# Antibody Fv mutations against a Sphingobacterium MafI family immunity protein

Target, the MafI family immunity protein: MDFEEVNRILFFTKKENIIINTLKSLLSNALLLGVKMECKLIVEEYIKYNEFGLAFEHIVYELGENDIRITNEFYFDLKKIADLMEINEDEYRPMLLKLIS

Starting Fv: VH: DVQLQESGPSLVKPSQTLSLTCSVTGDSPLAPTYSWIRKFPGNRLEYMGYVNYKGIARYNPSLKSRISITRDTSKNQYYLDLNSVTTEDTATYYCANHPIRYWGQGTLVTVSA VL: DIVLTQSPATLSVTPGNSVSLSCRASQSVGNNVHWYQQKSHESPRLLIKAVSTLESGIPSRFSGSGSGTDFTLSINSVETEDFGMYFCQQHKYGSTTFGGGTKLEIK

Co-folded model of the target and the binder:
């Protein structure tokens, strides 16, 4: 394994860790905003199995389904993880934009 | 543990819709999600898509114009519809949970005039 | 758009010998690689999840390794029940693809 290959592995590990930590932080903030404990259990299961797309999707749907108000800061944090995961903003912006207060 | 069973026709004519059912029994996760996968002659596997616990589906882009994956939670059944089939859709069709761990037995569907 | 290339397409081995099966991704997929075995007339079964984690009930002669774009399934001392097809599979952020498979057959 050459130096360039080692560097690619280290970069991907950092990216994956950032995604995991940001999803956990987003979940914690969503819980404080009022999503149910069931959401926590489901998102944690998705993260455990590296289903980061499903974890993200679940948080977004629970916020929308329960009409939970979010801040601009929360939306920015969510967008940051979505960009890292290459999720198009059109997939979540229509649902979440109306929740900003 | 989860048990999955595919059912549907074994022969479909070109230009028709292939419709299959996945019947699921046993334990399920808090957010059940089920996938369809097919195996072509020559052993190539193709992931077709899933439907999640909210009824929202995501599809392999190569199939997106022709595929529908739906569910009936009261029957714990998951459905595949593939429109406008050709002989190149001849394959063994599997349902599976997501993340993929348990697979059904598979059902061979032949598309032939 | 992620392509998984498995090599060799067919691997002939005498029982008791060890083998390695390659899976190469067209772009980095991290630790989101899984391995499945499919014997004749059976459904696929999960062998290894997340590159190297052995699924419950799978013999310890199976192991997985790799990272980034290059992944390997190893079978130490192949037994007669091991012959069949082996597939790698990746799942990255809603994208799921399978490799073309390696057929493990008796020499």
């Amino acid at each position: 394994m050459d130096f360039e290959e080692v560097n690619r592995i280290l970069f991907f590990t950092k990216k994956e860790n950032i995604i995991i930590n940001t999803l956990k932080s987003l979940l914690s903030n969503a819980l404080l905003l009022g999503v149910k404990m069931e959401c926590k259990l489901i998102v944690e299961e998705y993260i455990k199995y590296n289903e980061f797309g499903l974890a993200f999707e679940h948080i977004v749907y629970e916020l929308g389904e329960n009409d939970i108000r979010i801040t601009n800061e929360f939306y920015f944090d969510l967008k940051k993880i979505a960009d890292l995961m290459e999720i198009n903003e059109d997939e979540y912006r229509p649902m979440l934009l109306k929740l900003i207060s | 543990d989860v048990q999955l069973q595919e059912s549907g026709p074994s022969l479909v004519k070109p230009s028709q819709t292939l419709s299959l059912t996945c019947s699921v029994t046993g334990d399920s996760p808090l957010a059940p999600t089920y996938s369809w996968i097919r195996k072509f002659p020559g052993n190539r596997l193709e992931y077709m898509g899933y439907v999640n616990y909210k009824g929202i589906a995501r599809y392999n882009p190569s199939l997106k114009s022709r595929i529908s994956i739906t569910r009936d939670t009261s029957k714990n059944q998951y459905y595949l519809d593939l429109n406008s089939v050709t002989t190149e859709d001849t394959a063994t069709y599997y349902c599976a949970n997501h993340p993929i761990r348990y697979w059904g037995q598979g059902t061979l569907v032949t598309v032939s005039a | 758009d992620i392509v998984l290339t498995q090599s060799p397409a067919t691997l002939s081995v005498t029982p008791g010998n060890s083998v390695s099966l390659s899976c190469r991704a067209s772009q980095s997929v991290g630790n989101n690689v899984h391995w499945y075995q499919q014997k004749s007339h059976e459904s696929p079964r999960l062998l290894i999840k997340a590159v190297s984690t052995l699924e419950s009930g799978i013999p310890s002669r199976f192991s997985g390794s790799g990272s980034g774009t290059d992944f390997t399934l190893s079978i130490n001392s192949v037994e007669t029940e091991d012959f069949g097809m082996y597939f790698c599979q990746q799942h990255k952020y809603g994208s799921t693809t399978f490799g073309g498979g390696t057929k493990l057959e008796i020499k």

The site was a largely helical surface, rich in glutamates interspersed with aromatic and aliphatic side chains. Numbering runs sequentially along each chain rather than following an antibody scheme. All structures and binding outcomes were computed, and none was tested experimentally. The starting Fv could not be placed reliably on the target, and each trial modified the best design so far.

## Light-chain G30L and N32H

When G30L and N32H were applied, predicted binding weakened. Both enlarged CDR-L1 side chains, but the placement stayed uncertain, leaving no contacts to interpret.

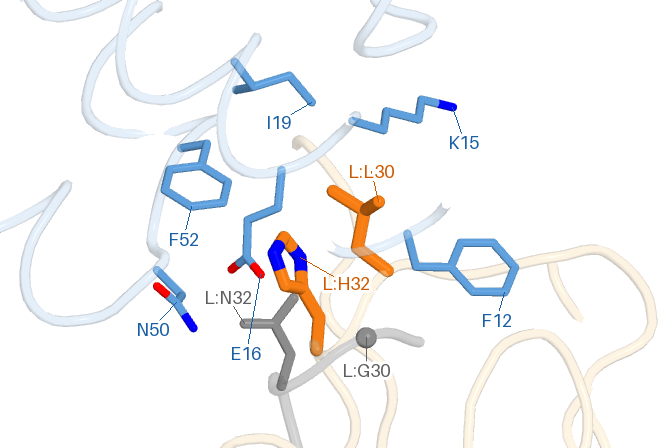
Light-chain G30L and N32H with target Phe12, Glu16 and Asn50, showing old side chains in gray, new ones in orange and the target's in blue. These views use one predicted model apiece and draw its polar contacts as dashes; a bond that most other predictions lack is treated as absent in the text.

## Heavy-chain H98Y and P99K

Introducing H98Y and P99K lowered predicted affinity. An aromatic phenol and a flexible positive charge in CDR-H3 still gave no dependable binding orientation.

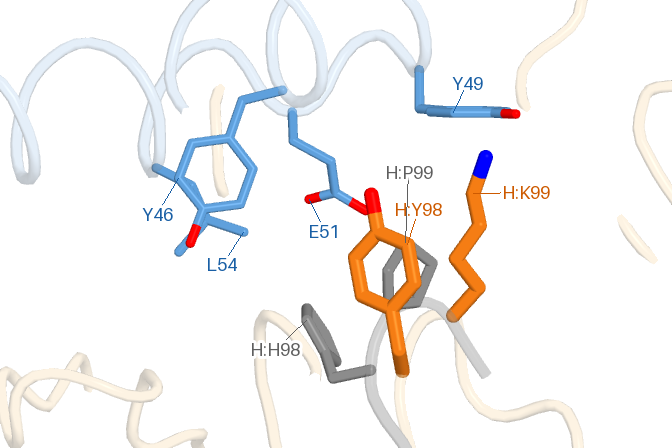
Heavy-chain H98Y and P99K with target Tyr46, Tyr49, Glu51 and Leu54.

## Heavy-chain K54R and light-chain G30S

Once K54R and G30S were made, the modelled interaction was undermined. CDR-H2 kept its charge and CDR-L1 gained a hydroxyl, but the complex remained too uncertain to explain the decline.

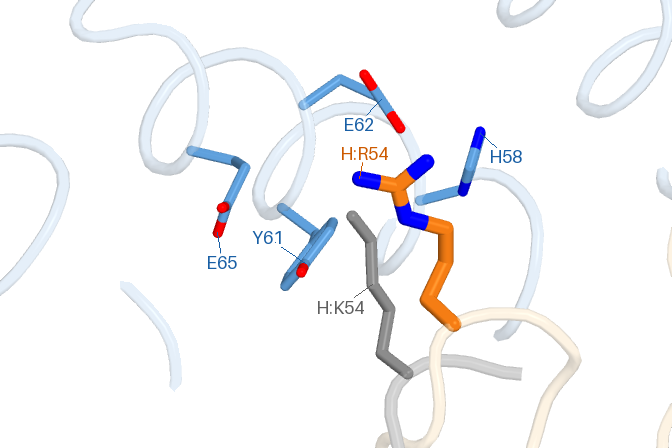
Heavy-chain K54R with target Tyr61, Glu62 and Glu65.

## Heavy-chain H98P and light-chain G94R

For H98P with G94R, the result was a large gain in predicted binding, and both were kept. The Fv now had a well-defined position. In CDR-L3, Arg94 lay against target Gly53 and Ile87 and formed salt bridges with Glu57 and Glu91, chemistry that glycine could not offer. Pro98 made no consistent contact, but may have helped by shaping CDR-H3.

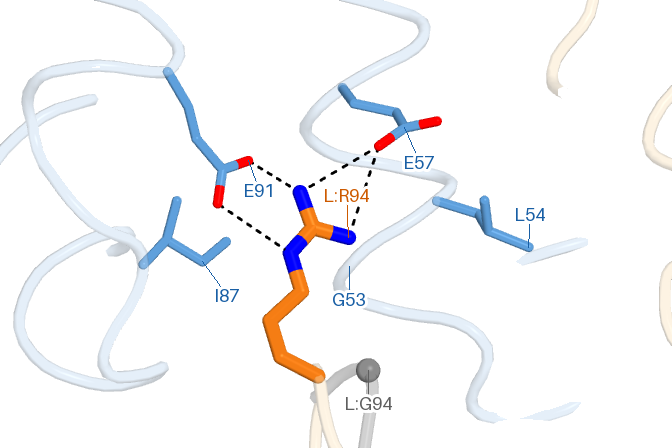
Light-chain G94R with target Gly53, Glu57, Ile87 and Glu91.

## Heavy-chain P98L and light-chain N32L

Next came P98L with N32L, which worsened predicted binding. Heavy-chain Leu98 reached target Leu54, but light-chain Leu32 only grazed Glu16 and Asn50, to which asparagine had hydrogen-bonded. Losing those polar links plausibly outweighed the new hydrophobic contact.

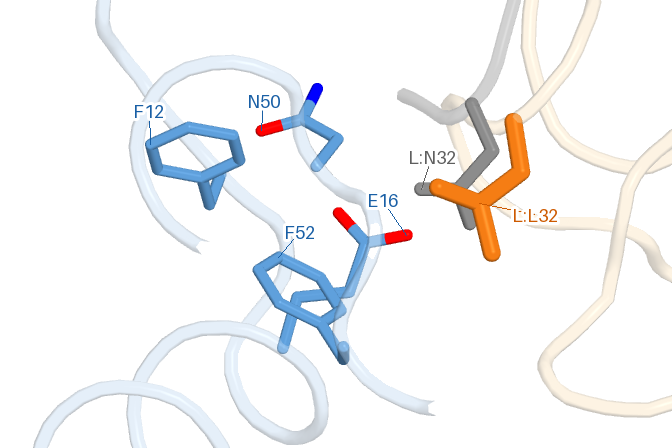
Light-chain N32L with target Glu16, Asn50 and Phe52.

## Heavy-chain Y53P and light-chain R94G

When Y53P and R94G were applied, predicted binding weakened greatly, and the Fv lost its defined position. Heavy-chain Tyr53 had rested against target His58, Tyr61 and Glu62, adding hydrogen bonds. Proline removed that aromatic ring and hydroxyl, while glycine removed light-chain Arg94's salt bridges. Either loss could have been responsible.

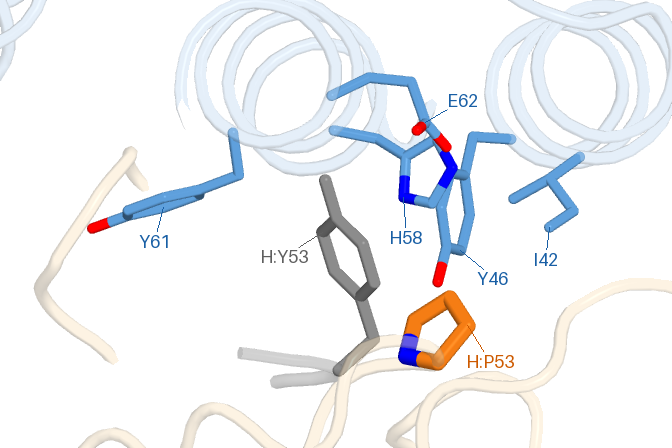
Heavy-chain Y53P with target His58, Tyr61 and Glu62.

## Heavy-chain Y53D and K54I

Introducing Y53D and K54I lowered predicted affinity. In CDR-H2, Asp53 hydrogen-bonded to target Tyr46 and His58 but lacked tyrosine's packing. Ile54 still touched target Tyr61 but gave up lysine's salt bridge to Glu65. The loop also became more negative, probably a poor match for this acidic helix.

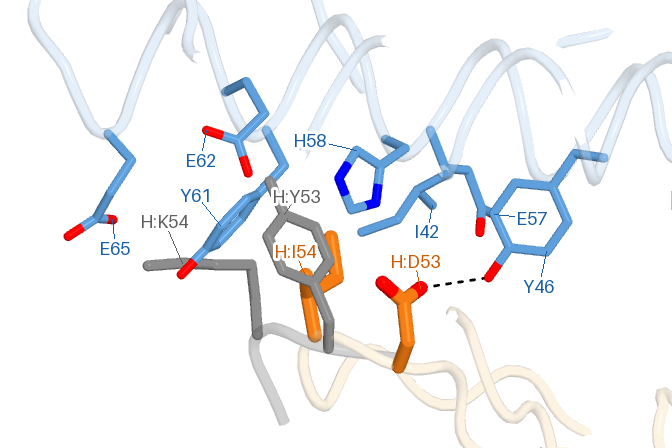
Heavy-chain Y53D and K54I with target Tyr46, His58, Tyr61 and Glu65.

## Heavy-chain P98R and light-chain N31S

Once P98R and N31S were made, the modelled interaction was strengthened, and both were carried forward. Unlike proline, heavy-chain Arg98 reached target Leu54 and formed a salt bridge with Glu51. Light-chain Ser31 retained the backbone hydrogen bond to target Asn50 and added hydrogen bonds to Glu16 and Asn50. Both mutations suited their surroundings, and their contributions could not be separated.

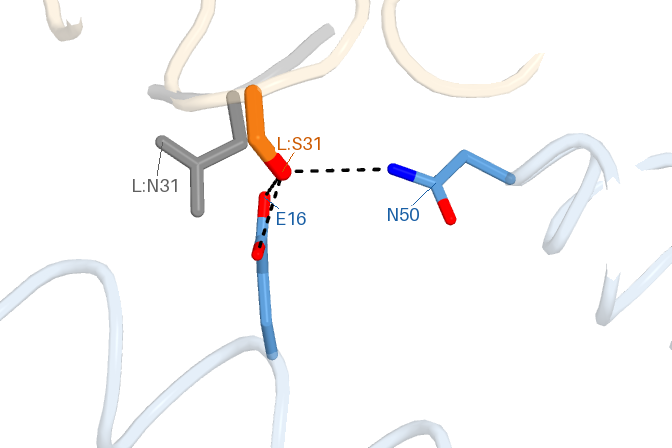
Light-chain N31S with target Glu16 and Asn50.

## Heavy-chain Y50D and R98T

For Y50D with R98T, the result was a large loss in predicted binding. No reliable placement remained. Tyr50 had contacted target Leu54 and hydrogen-bonded to Glu57, a residue that aspartate would likely repel. Threonine lacked the reach and charge for target Glu51, although the earlier Pro98 design had held its position without that salt bridge.

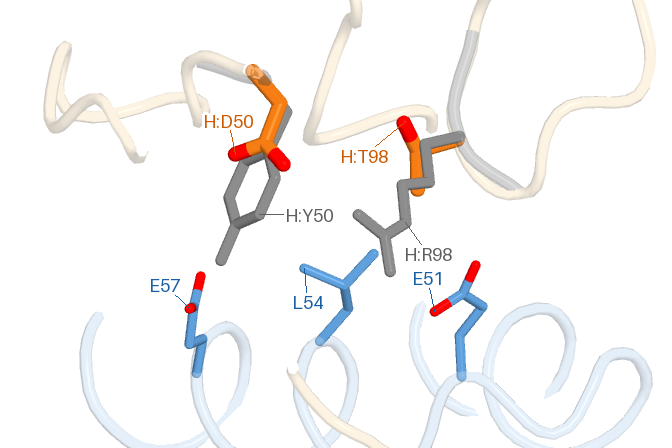
Heavy-chain R98T and Y50D, with the variant overlaid on the earlier design's pose, beside target Glu51, Leu54 and Glu57.

## Heavy-chain L30K and light-chain S31A

The pairing of L30K and S31A left predicted binding about the same and was not adopted. Heavy-chain Lys30 only brushed target Ile42, against which leucine had packed. Light-chain Ala31 lost serine's side-chain hydrogen bonds but kept the backbone bond to target Asn50 and nestled against Phe11 and Phe12. The new packing may have offset the losses.

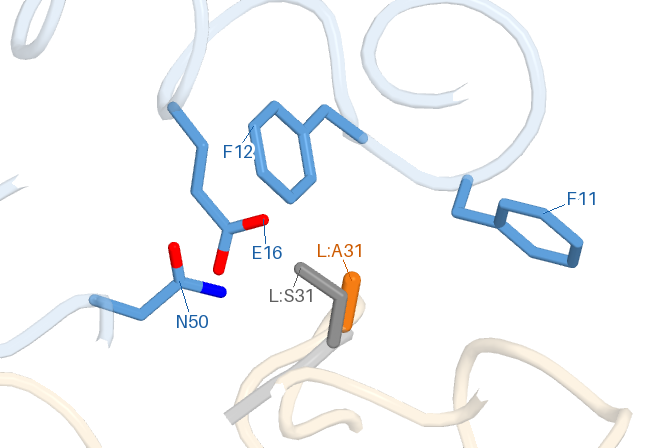
Light-chain S31A with target Phe11, Phe12, Glu16 and Asn50.

## Heavy-chain T33Y and light-chain S28V

When T33Y and S28V were applied, predicted binding strengthened, and this became the best design so far. In CDR-H1, Thr33 had hydrogen-bonded to target Tyr46, whereas Tyr33 spread across Tyr46, Leu54 and His58 and hydrogen-bonded to His58. Light-chain Val28 packed against target Phe12, which serine had scarcely reached. Better coverage of nonpolar surface at both places was a likely explanation.

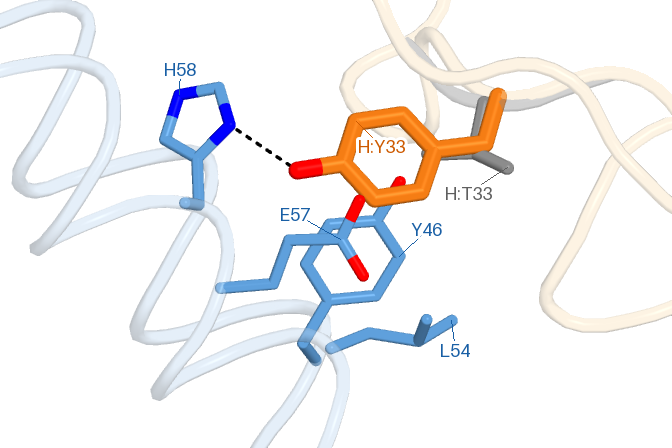
Heavy-chain T33Y with target Tyr46, Leu54 and His58.

## Heavy-chain P99R and light-chain S31K

Introducing P99R and S31K sharply lowered predicted affinity. Heavy-chain Arg99 gained a salt bridge to target Glu45 and still touched Tyr49, but lost proline's contacts with Tyr46 and Glu51. Light-chain Lys31 gave up serine's hydrogen bonds to target Glu16 and Asn50. Even on an acidic surface, added positive charge apparently could not make up for a poorer fit.

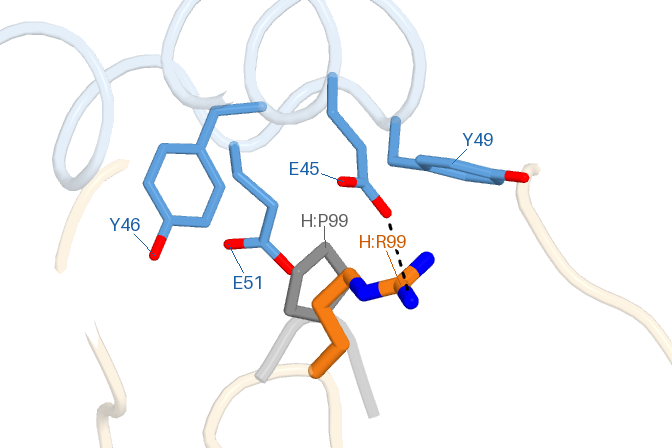
Heavy-chain P99R with target Glu45, Tyr46, Tyr49 and Glu51.

## Heavy-chain Y33W and K54F

Once Y33W and K54F were made, the modelled interaction was badly undermined. Trp33 covered much the same patch as tyrosine, but hydrogen-bonded to target Glu57 instead of His58. Phe54 left target Tyr61 and Glu65 for Met95, forfeiting the salt bridge. Heavy-chain Leu30, Pro32 and Tyr50 also lost contacts, suggesting that the bulkier rings disturbed the surrounding fit.

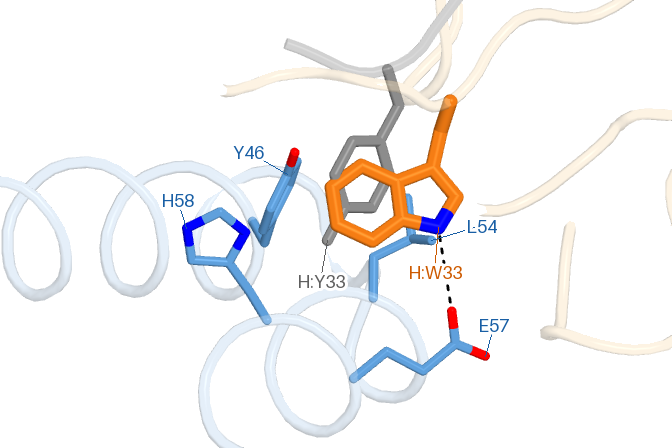
Heavy-chain Y33W with target Tyr46, Leu54, Glu57 and His58.

## Heavy-chain R98Y and light-chain R94F

For R98Y with R94F, the result was a large loss in predicted binding. Heavy-chain Tyr98 still touched target Leu54, and light-chain Phe94 still touched Gly53 and Ile87, but the salt bridges to Glu51, Glu57 and Glu91 vanished. Aromatic rings seemed able to replace some of arginine's packing but not its charge pairing.

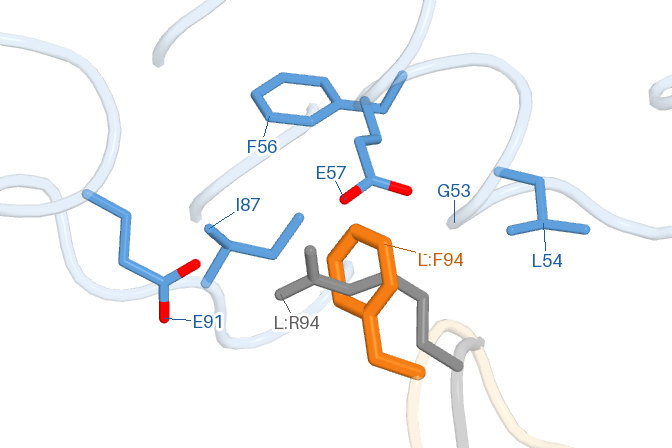
Light-chain R94F with target Gly53, Glu57, Ile87 and Glu91.

## Light-chain Y93I and R94H

Next came Y93I with R94H, which greatly worsened predicted binding. Tyr93 had lain against target Phe12 and Met85 and hydrogen-bonded to Lys15, whereas Ile93 contacted Gly53 and Ile87. His94, shorter than arginine and mostly neutral, hardly reached target Glu91. A new salt bridge from heavy-chain Arg58 to target Glu57 apparently did not compensate.

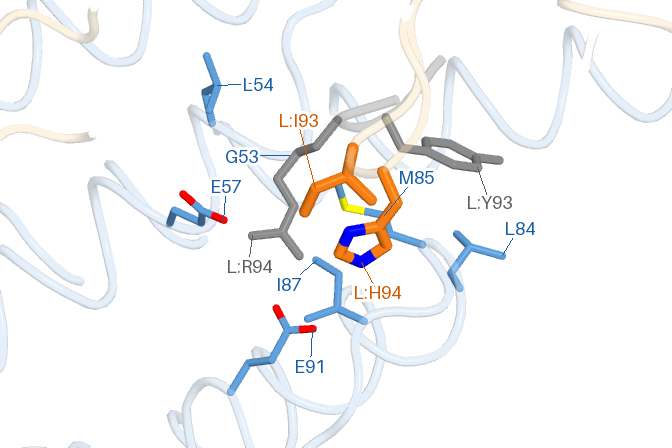
Light-chain Y93I and R94H with target Gly53, Met85, Ile87 and Glu91.

## Heavy-chain P99Q and light-chain K92A

When P99Q and K92A were applied, predicted binding weakened greatly. The Fv shifted on the target. Heavy-chain Gln99 touched target Leu54 instead of Tyr46, Tyr49 and Glu51, and light-chain Ala92 lost lysine's contact with Phe12. Proline's rigid ring may have helped seat CDR-H3, though the shift made individual effects hard to assign.

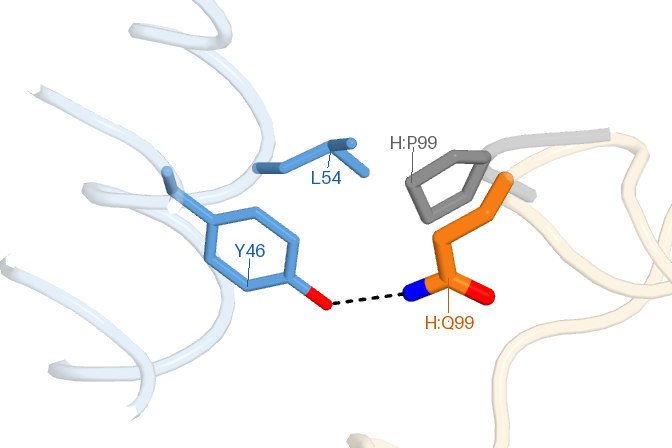
Heavy-chain P99Q, with the old binder overlaid on the new pose, beside target Tyr46 and Leu54.

## The final design and what the target favored

The best design overall came from the T33Y and S28V trial and was predicted to bind far better than the start. It carried heavy-chain T33Y and H98R with light-chain S28V, N31S and G94R.

Final Fv: VH: DVQLQESGPSLVKPSQTLSLTCSVTGDSPLAPYYSWIRKFPGNRLEYMGYVNYKGIARYNPSLKSRISITRDTSKNQYYLDLNSVTTEDTATYYCANRPIRYWGQGTLVTVSA VL: DIVLTQSPATLSVTPGNSVSLSCRASQVVGSNVHWYQQKSHESPRLLIKAVSTLESGIPSRFSGSGSGTDFTLSINSVETEDFGMYFCQQHKYRSTTFGGGTKLEIK

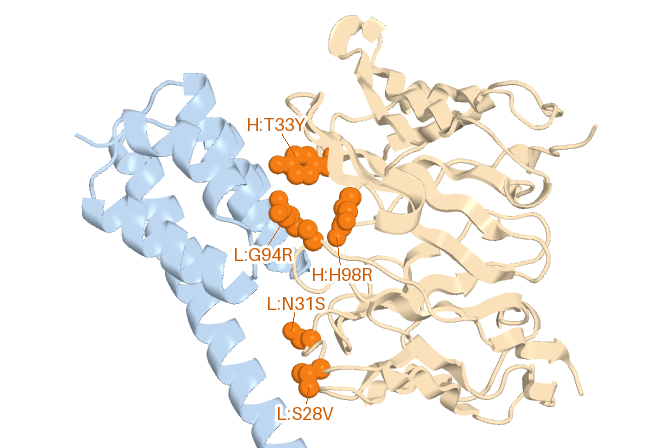
The final complex, with the target in pale blue, the binder in pale orange and side chains that differ from the start as orange spheres.

Since mutations were tested in pairs, these preferences are inferences. The predictions favored long, positive side chains placed to meet target glutamates: light-chain Arg94 at Glu57 and Glu91, heavy-chain Arg98 at Glu51 and heavy-chain Lys54 at Glu65. They also favored heavy-chain Tyr33, Tyr50 and Tyr53, which combined packing and hydrogen bonding along the target helix from Leu54 to Glu62, and compact heavy-chain Pro99 against target Tyr46 and Tyr49.

Around target Phe12, the predictions favored packing from light-chain Val28, Lys92 and Tyr93. Near target Glu16 and Asn50, they favored a small residue at light-chain position 31 and hydrogen-bonding Asn32 beside it. They argued against aspartates in place of the CDR-H2 tyrosines, neutral replacements for the salt-bridging residues, and long side chains at heavy-chain 99 or light-chain 31, even positively charged ones.